Replacements in a nanobody against a Photorhabdus cysteine hydrolase family protein

The target is a cysteine hydrolase family protein from Photorhabdus, possibly one domain of it: MKSGLLIIDMQKGLFMLDKPIYDEVRLIKNINSLINQARKAGIPIIYMQHCGGECHPLENSNIGYQFIDQISVTPNDIIIQKKHPDSFQSTELHSVLSELAINNIILAGMQTEYCLDSTCRRAYSLGYNVTLVGDAHSTCDGDVLDAKQIVAHHNEILGALFASVILTDKVIFNNN
The binder is a nanobody, and its starting sequence is: EVQLVESGGGLVQAGGSLRLSCVASGIDVEKVYMAWYRQPPGNERDWVATIFRKHTNYADSVKGRFTVSRDNAKNTLYLQMNSLEPEDTATYYCWDFLSDIWGQGTLVTVSS

Structure prediction before any mutation:
């Protein structure tokens, strides 16, 4: 089994919204922990960068399009731009994963009930094994559920049928 | 069958430079995800650098001093090591992600 780390949409625009990101400090700490562990183990890291439409916080001419300064992303990293919540839709993601012979996706990032959810389900449908890092995704309060409930609910549902839900400190990066 | 053979190790004084080579067979270095690791005496293997297509990454301890590259015509991966420090003393290995094959290693000793 060959794993890759897939980091979804850790972009300034999502951290600049009126509503705070649930458990933001822990989220960022956990994302950095995953990145460091993946690098130490030689696990490929792929960063998804969402390009929003006009007037969207993630519009490509906006500062919000940039990755947050608190995570280690460089121009030499594997960065794939997307325009849909599903990271596979109309992108090179499936092709890059196939070229790397990755069949297990370690999944983290933003937002739990949007791009993270959509990508997790699509990866499962395409035949990937998915390891969802249960404390390395988050979101804002919604109108019906608060963010804590959304995160817990998605860990339960995605973990039941689509992914193995593992906490950051329990993810195994050692393939040898 | 994948085979990786490292060479270019040796004794060098602090501040010096070495270039390591990893000659590959059974894979095309242009198309694969490869890495350099090092194992200091009595310690675990540590990640040094990765390369895939144009993408490269480096451990913080070597960033700015080491450069990974390849020569596709010779099917060879390189590690250019500059400004060497005694802490860089280790056996250096190249590694292929897909096959999980390691070379036998080449020893680098940096004297003060």
């Amino acid at each position: 089994m060959k794993s890759g780390l897939l980091i979804i949409d850790m972009q300034k625009g999502l951290f600049m919204l009126d509503k705070p990101i649930y458990d933001e400090v822990r989220l960022i700490k956990n994302i950095n922990s995953l990145i460091n562990q993946a690098r130490k183990a030689g696990i490929p890291i792929i960063y998804m960068q969402h390009c929003g439409g006009e007037c969207h916080p993630l519009e490509n001419s906006n500062i919000g399009y940039q990755f947050i300064d608190q995570i280690s992303v460089t121009p030499n990293d594997i960065i794939i731009q997307k325009k849909h919540p599903d990271s596979f839709q109309s992108t090179e993601l499936h092709s890059v994963l196939s070229e790397l012979a990755i069949n297990n996706i370690i999944l983290a990032g933003m937002q739990t009930e949007y791009c993270l959810d959509s990508t997790c389900r699509r990866a499962y449908s395409l035949g990937y094994n998915v390891t969802l890092v249960g404390d390395a995704h988050s979101t804002c309060d919604g109108d019906v559920l608060d963010a804590k409930q959304i995160v817990a609910h998605h860990n339960e549902i995605l973990g039941a049928l689509f992914a193995s839900v593992i906490l950051t400190d329990k993810v195994i990066f050692n393939n040898n | 069958e994948v085979q990786l053979v490292e060479s270019g190790g040796g004794l060098v004084q602090a501040g010096g430079s070495l270039r390591l080579s990893c000659v590959a067979s059974g894979i095309d270095v242009e198309k694969v995800y490869m890495a350099w690791y090092r194992q200091p005496p009595g310690n675990e293997r540590d990640w040094v650098a990765t390369i895939f297509r144009k993408h490269t990454n480096y451990a913080d301890s070597v960033k700015g001093r080491f450069t990974v590259s390849r020569d596709n015509a010779k099917n060879t991966l390189y590690l250019q090591m500059n400004s060497l420090e005694p802490e860089d003393t280790a056996t250096y290995y190249c590694w292929d992600f897909l096959s999980d094959i390691w070379g036998q290693g080449t020893l680098v000793t940096v004297s003060s």

Residues are numbered sequentially along each chain as shown. All structures and binding outcomes here are computed, not measured, so whether any of these designs truly binds is unknown.

The modelled site on the target combines a greasy patch (P44, I78, L100, I102) with polar and charged features: K2, K40, N76, D77 and E99. In the starting binder, Y33 in CDR1 packs against target P44 and L100. From CDR2, F52 covers I78, E99 and L100, R53 forms a salt bridge with E99, H55 hydrogen-bonds to the backbone of N76 and D77, and N57 hydrogen-bonds to D77. From CDR3, W95 packs on G42, L98 on A101, and F97 on K2, P44 and I102, while the backbone of F97 hydrogen-bonds to K2. Framework residues Y37 and W47 reach the R39–G42 stretch. Each step below is compared with the parent sequence, the best design up to that point.

1. Our model suggests that H55->L does not appreciably affect recognition of the target, and the parent sequence stays as it is. H55, in CDR2, hydrogen-bonds to the backbone of target N76 and D77 and packs on D77 and I78. L55 keeps only the packing on I78. Leucine cannot form the lost hydrogen bonds, but its greasy side chain suits I78, which may offset the loss.

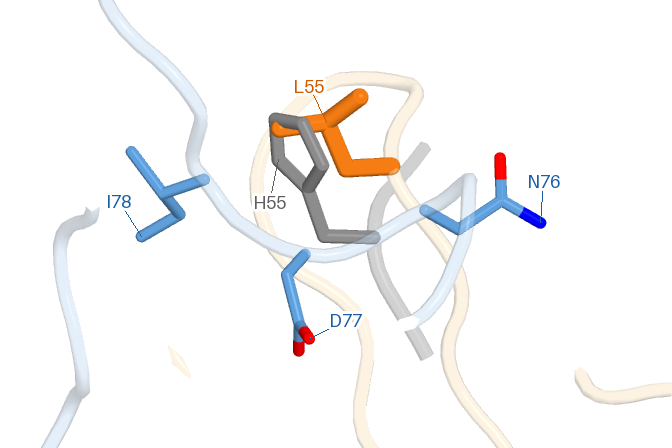
Close-up of H55->L near target residues N76, D77 and I78, with the old side chain in gray, the new one in orange and the target's residues in blue. Throughout, dashed lines are the polar contacts of just the one model drawn; the discussion ignores those that don't recur across predictions.

2. Predicted binding with R53->L and F97->G worsens greatly, so neither replacement is kept. In the parent sequence, R53 pairs with target E99, and F97 packs on K2, P44 and I102. The model finds no dependable placement for the double variant, so its new contacts cannot be read. Leucine has no charge to offer E99 and glycine has no side chain to cover the greasy patch; either loss could matter, and this step does not separate them.

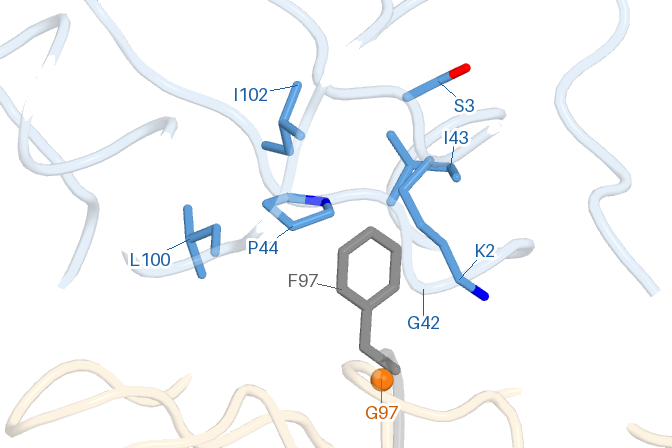
Close-up of F97->G, laid onto the earlier design's pose, with target residues K2, S3, G42, I43, P44, L100 and I102.

3. Modeling suggests that, upon R53->K and T56->I, the binder gains affinity for the target; both replacements are carried forward. Both residues sit in CDR2. K53 preserves the salt bridge with target E99, as expected from its matching positive charge. Residue 56 only grazes N76, before and after. The listed contacts therefore hardly change and do not explain the gain, which belongs to the pair.

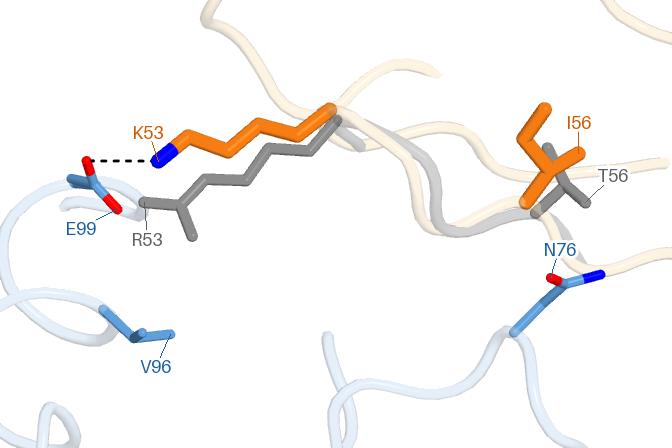
Close-up of R53->K and T56->I with target residues N76, V96 and E99.

4. If you make Y33->L and F97->Y in this binder, predicted binding to the target goes down sharply, and the parent sequence stands. Y33 packs on target G42, P44 and L100, beside the area that F97 covers. The variant has no reliable modelled pose. Leucine is greasy but lacks the flat ring of tyrosine, while Y97 brings a polar hydroxyl to a largely greasy contact. Either change could be responsible.

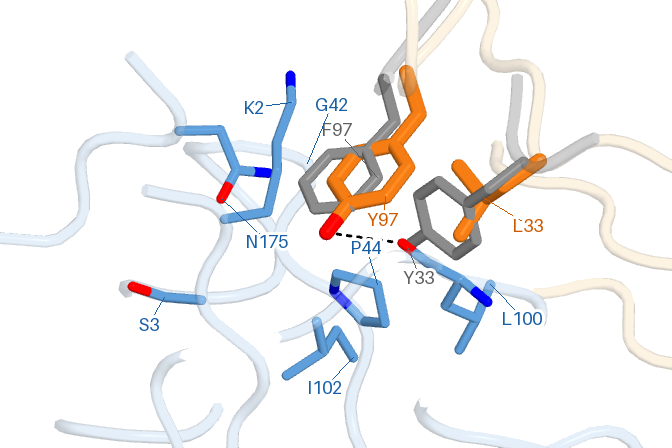
Close-up of Y33->L and F97->Y with target residues K2, S3, G42, P44, L100, I102 and N175.

5. Our model suggests that F97->Y, made alone, severely hinders recognition of the target, and it is not kept. Y97 retains the backbone hydrogen bond to K2 and the packing on K2 and P44, and even adds a side-chain hydrogen bond to the backbone of S3. What disappears is the packing on I102. The likely cost is placing a polar hydroxyl where phenylalanine makes a purely greasy contact; the extra hydrogen bond does not make up for it.

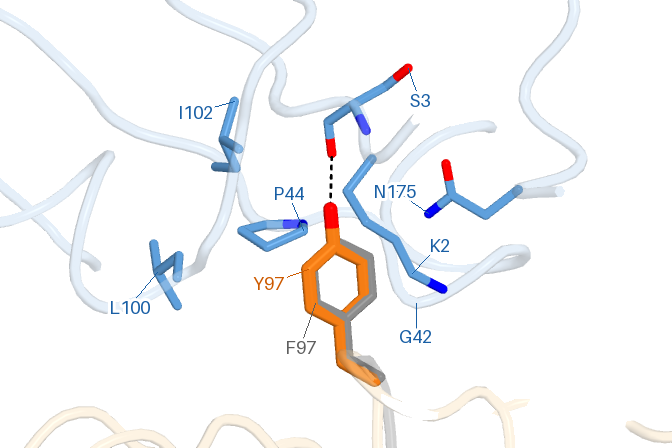
Close-up of F97->Y with target residues K2, S3, G42, P44, L100, I102 and N175.

6. Predicted binding with Y33->V and W95->Q worsens greatly, and the parent sequence is unchanged. Y33 covers target G42, P44 and L100, while W95, in CDR3, packs on G42. The model cannot place the variant with any assurance. Both replacements remove an aromatic ring, and valine and glutamine offer less surface for packing. The two effects remain entangled.

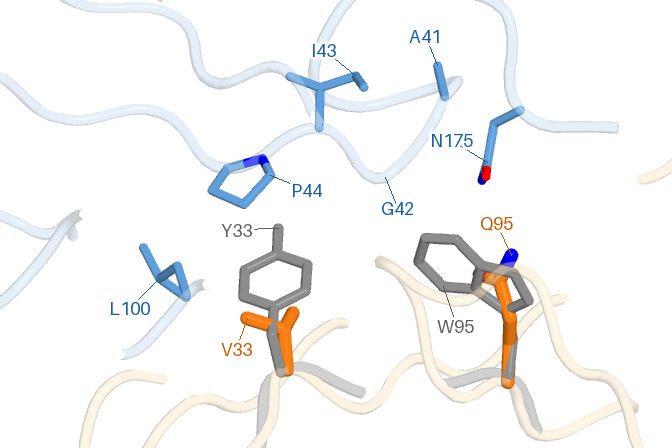
Close-up of Y33->V and W95->Q, laid onto the earlier design's pose, with target residues A41, G42, I43, P44, L100 and N175.

7. Modeling suggests that, upon Y33->D and F52->D, the binder loses a great deal of affinity for the target; neither replacement is adopted. Y33 and F52 both pack on target L100, with F52 also reaching I78 and E99. No trustworthy pose emerges for the variant. Aspartate is small and charged, a poor match for greasy P44, I78 and L100, and at position 52 it would also bring negative charge near E99.

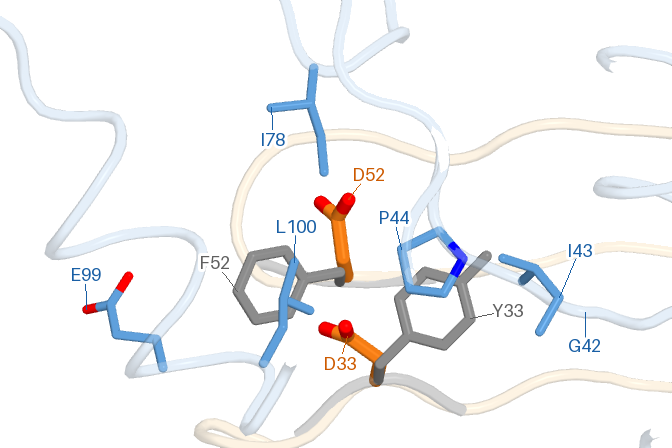
Close-up of Y33->D and F52->D, laid onto the earlier design's pose, with target residues G42, I43, P44, I78, E99 and L100.

8. If you make L98->E in this binder, predicted binding to the target goes up, and E98 joins the parent sequence. L98, in CDR3, makes only slight contact with target K2 and A101; E98 packs on A101. Its negative charge may be welcome in the neighborhood of positively charged K2, but no salt bridge is modelled, so the contacts explain the gain only in part.

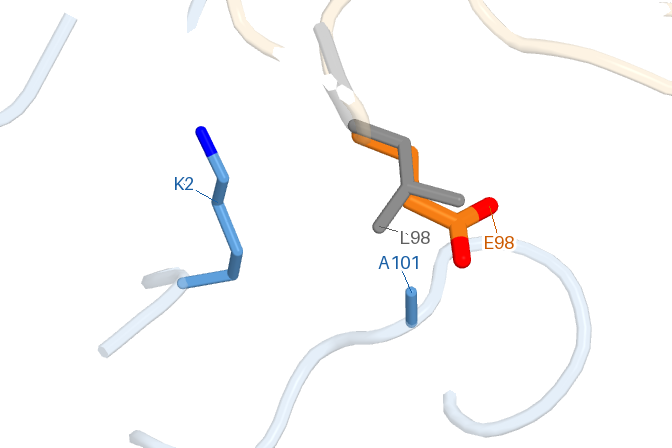
Close-up of L98->E with target residues K2 and A101.

9. Our model suggests that Y33->T strongly hinders recognition of the target, and Y33 is retained. This single replacement takes away the ring that packs on target G42, P44 and L100. Threonine is small and partly polar, so it probably leaves much of that surface uncovered. The modelled pose is too uncertain to show what, if anything, T33 touches.

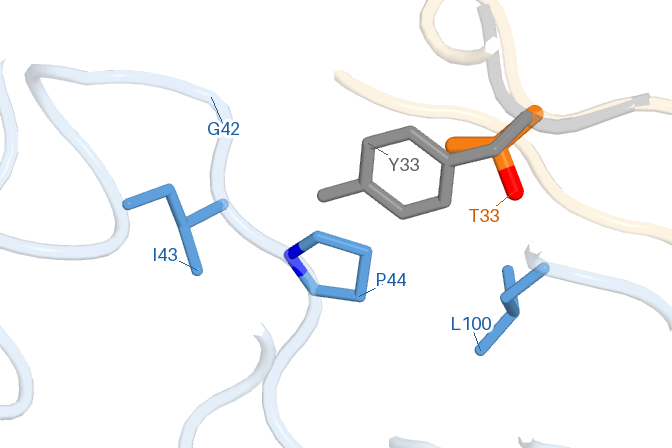
Close-up of Y33->T, laid onto the earlier design's pose, with target residues G42, I43, P44 and L100.

10. Predicted binding with Y33->T and D100->L worsens greatly, and the parent sequence remains in place. D100, in CDR3, lies at the margin of the interface, lightly touching target K2, N175 and N176. Again the pose is unreliable. The loss of Y33 is enough to account for the result, given the previous step; the effect of L100 in the binder cannot be judged, except that it does not rescue T33.

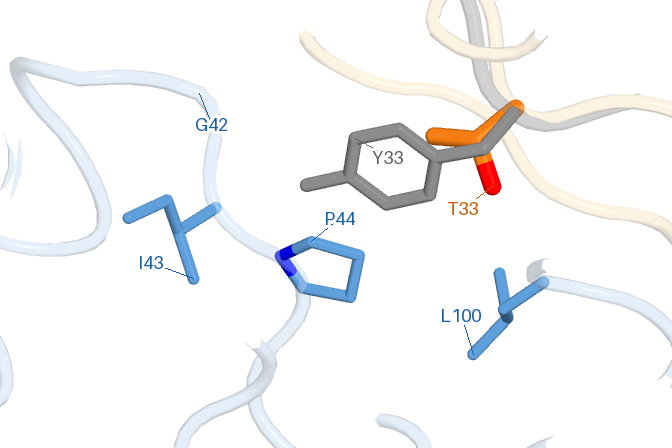
Close-up of Y33->T, laid onto the earlier design's pose, with target residues G42, I43, P44 and L100.

11. Modeling suggests that, upon K53->N and I56->T, the binder loses much of its affinity for the target, so K53 and I56 stay. K53 forms a salt bridge with target E99, whereas N53 merely brushes it. Asparagine is neutral, which probably weakens the attraction. F52 picks up packing on E99, without compensating. Residue 56 grazes N76 either way, though its share of the loss is not isolated.

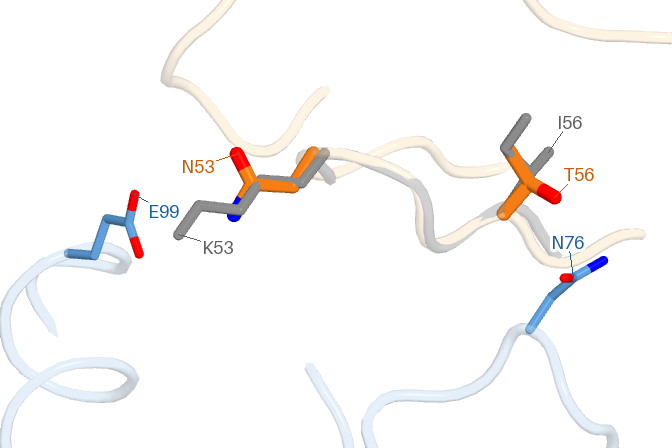
Close-up of K53->N and I56->T with target residues N76 and E99.

12. If you make F52->W and E98->A in this binder, predicted binding to the target goes up; both replacements enter the parent sequence. F52 packs on target I78 and L100, and W52 extends that packing to V96 and E99. Meanwhile A98 gives up the packing of E98 on A101, keeping only faint contact with K2 and A101. The larger aromatic surface of tryptophan is a plausible source of the gain, but the pair is not separated.

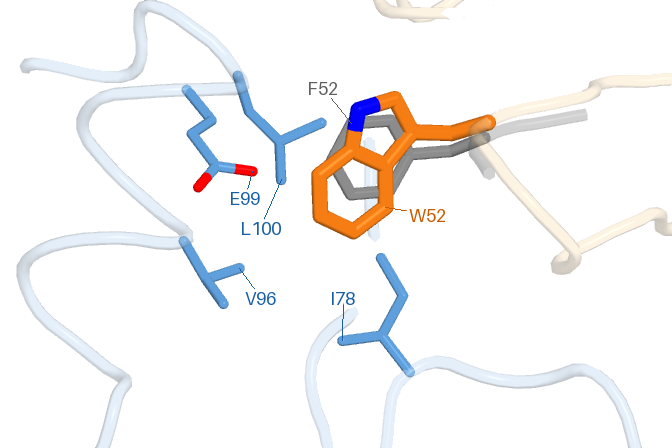
Close-up of F52->W with target residues I78, V96, E99 and L100.

13. Our model suggests that Y33->E and D100->T together severely hinder recognition of the target, and they are set aside. In this parent sequence, the Y33 side chain hydrogen-bonds to the backbone of target G42 as well as packing on G42, P44 and L100. D100 has only light contact with K2 and N175. The variant lacks a dependable pose. Glutamate would put a charge against a greasy surface, a likely penalty, though the role of T100 is unresolved.

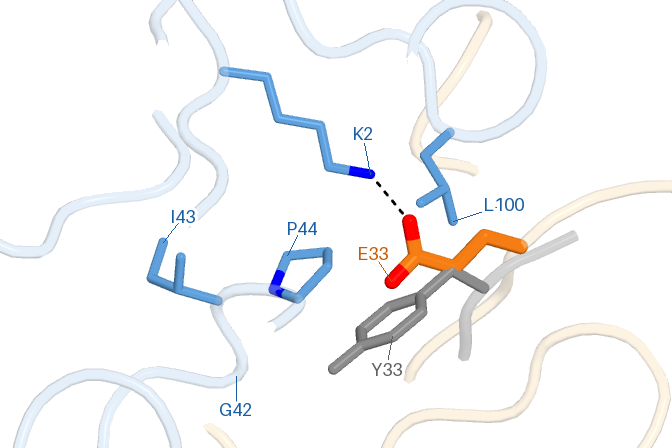
Close-up of Y33->E with target residues K2, G42, I43, P44 and L100.

14. Predicted binding with K53->V and I56->Y worsens, and the parent sequence is kept. V53 loses the salt bridge with target E99 and has no lasting contact. Y56, by contrast, gains packing and hydrogen bonds with N76, including one between backbones. These new contacts evidently do not repay the overall cost, which may come from losing the positive charge opposite E99.

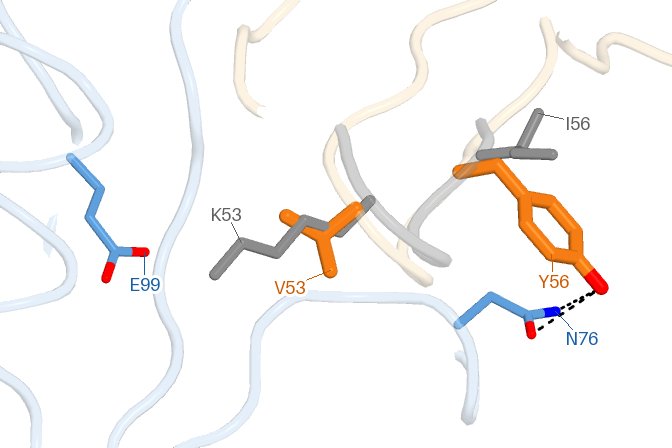
Close-up of K53->V and I56->Y with target residues N76 and E99.

15. Modeling suggests that, upon W52->Y and F97->V, the binder loses a great deal of affinity for the target; W52 and F97 remain. W52 packs on target I78, V96, E99 and L100, and F97 on K2, P44 and I102. The model gives no firm pose. Tyrosine is smaller than tryptophan, and valine is greasy but lacks an aromatic ring, so both sites probably lose coverage. Their contributions cannot be divided.

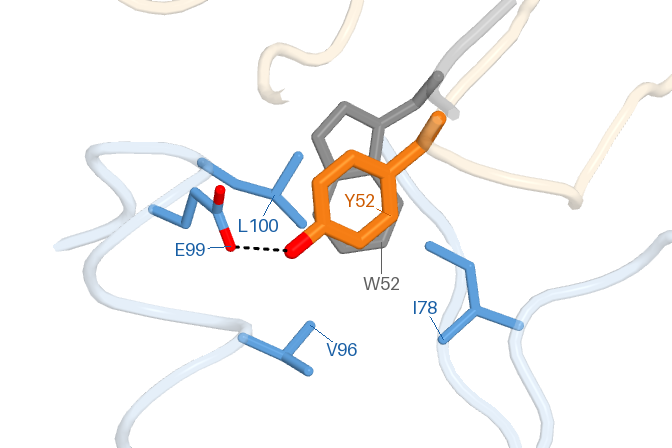
Close-up of W52->Y with target residues I78, V96, E99 and L100.

16. If you make F97->P and D100->S in this binder, predicted binding to the target goes down sharply, and neither is carried forward. F97 combines its packing with a backbone hydrogen bond to target K2. Proline lacks the backbone NH of other residues and has no aromatic ring, so it is a doubtful substitute. With no reliable pose, the lost contacts cannot be traced, nor can S100 be assessed separately.

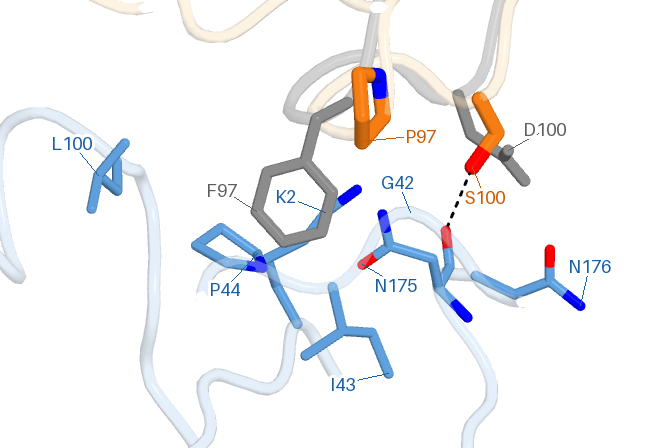
Close-up of F97->P and D100->S with target residues K2, G42, I43, P44, L100, N175 and N176.

17. Our model suggests that H55->Y and W95->L together severely hinder recognition of the target, leaving the parent sequence intact. Y55 still packs on target I78 but loses the hydrogen bonds to the backbone of N76 and D77. L95 loses the packing of W95 on G42 and N175. D100 gains a salt bridge with K2, which does not compensate. L55 was tolerated with a similar loss of hydrogen bonds, so the missing tryptophan ring is a suspect, not a proven cause.

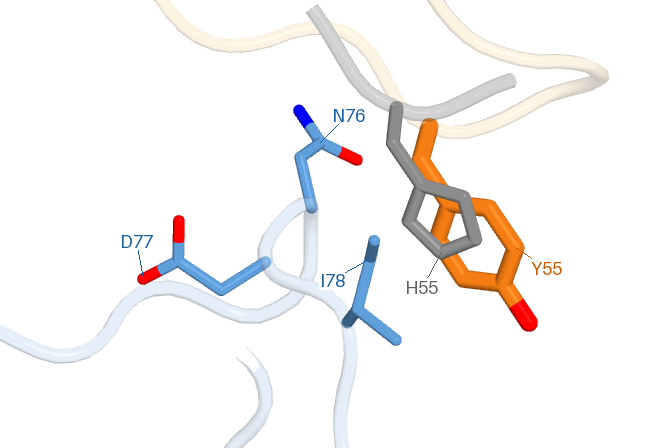
Close-up of H55->Y with target residues N76, D77 and I78.

18. Predicted binding with F97->G worsens greatly, and F97 is retained. G97 keeps the backbone hydrogen bond to target K2 but loses all side-chain packing on K2, P44 and I102. Y33 also loses its packing on G42, while E44 in the binder's framework gains a salt bridge with K40. Since this replacement stands alone, it indicates that the backbone bond is not enough without the phenylalanine side chain.

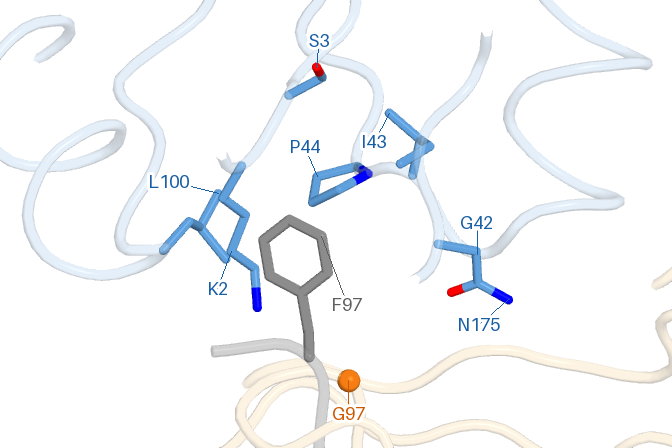
Close-up of F97->G with target residues K2, S3, G42, I43, P44, L100 and N175.

The best design overall is the parent sequence left after step 12, carrying F52->W, R53->K, T56->I and L98->A relative to the start. It is predicted to bind far better than the starting nanobody: EVQLVESGGGLVQAGGSLRLSCVASGIDVEKVYMAWYRQPPGNERDWVATIWKKHINYADSVKGRFTVSRDNAKNTLYLQMNSLEPEDTATYYCWDFASDIWGQGTLVTVSS

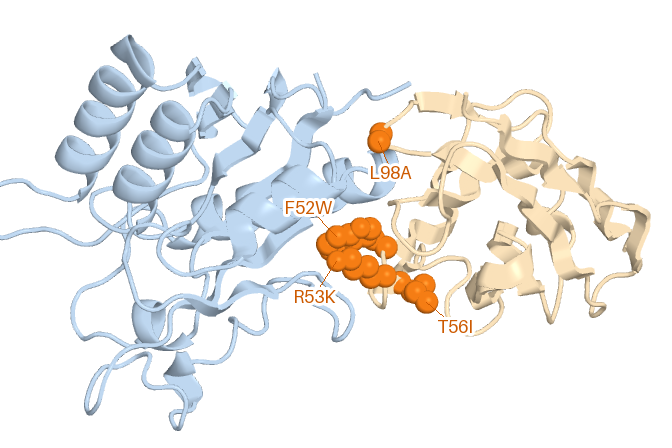
The whole final complex, with the target in pale blue, the binder in pale orange and the side chains that differ from the start as orange spheres.

What this target wants from a binder, as far as the predictions go, is aromatic cover over its greasy patch and a positive charge facing E99. Position 97 favors phenylalanine: tyrosine and glycine each fail alone, and valine and proline fail in pairs. Position 33 favors tyrosine, with threonine costly by itself and leucine, valine, aspartate and glutamate all found in losing pairs. Position 52 seems to suit a broad aromatic, ideally tryptophan, and position 95 also appears to need its tryptophan, though neither is tested alone.

At position 53, arginine and lysine can both pair with E99, while every variant with a neutral residue there does worse, always alongside a second change. Isoleucine at 56 belongs to a favorable pair, but its own value is unknown. Position 55 is more forgiving, since leucine holds its ground, although tyrosine remains unresolved. Position 98 is adaptable: glutamate improves on leucine, and alanine is acceptable alongside W52. The predictions favor avoiding small or charged side chains at 33, polar additions at 97 and the loss of positive charge at 53. They also warn that a new hydrogen bond or salt bridge at the edge does not reliably repay a loss in the core of the interface.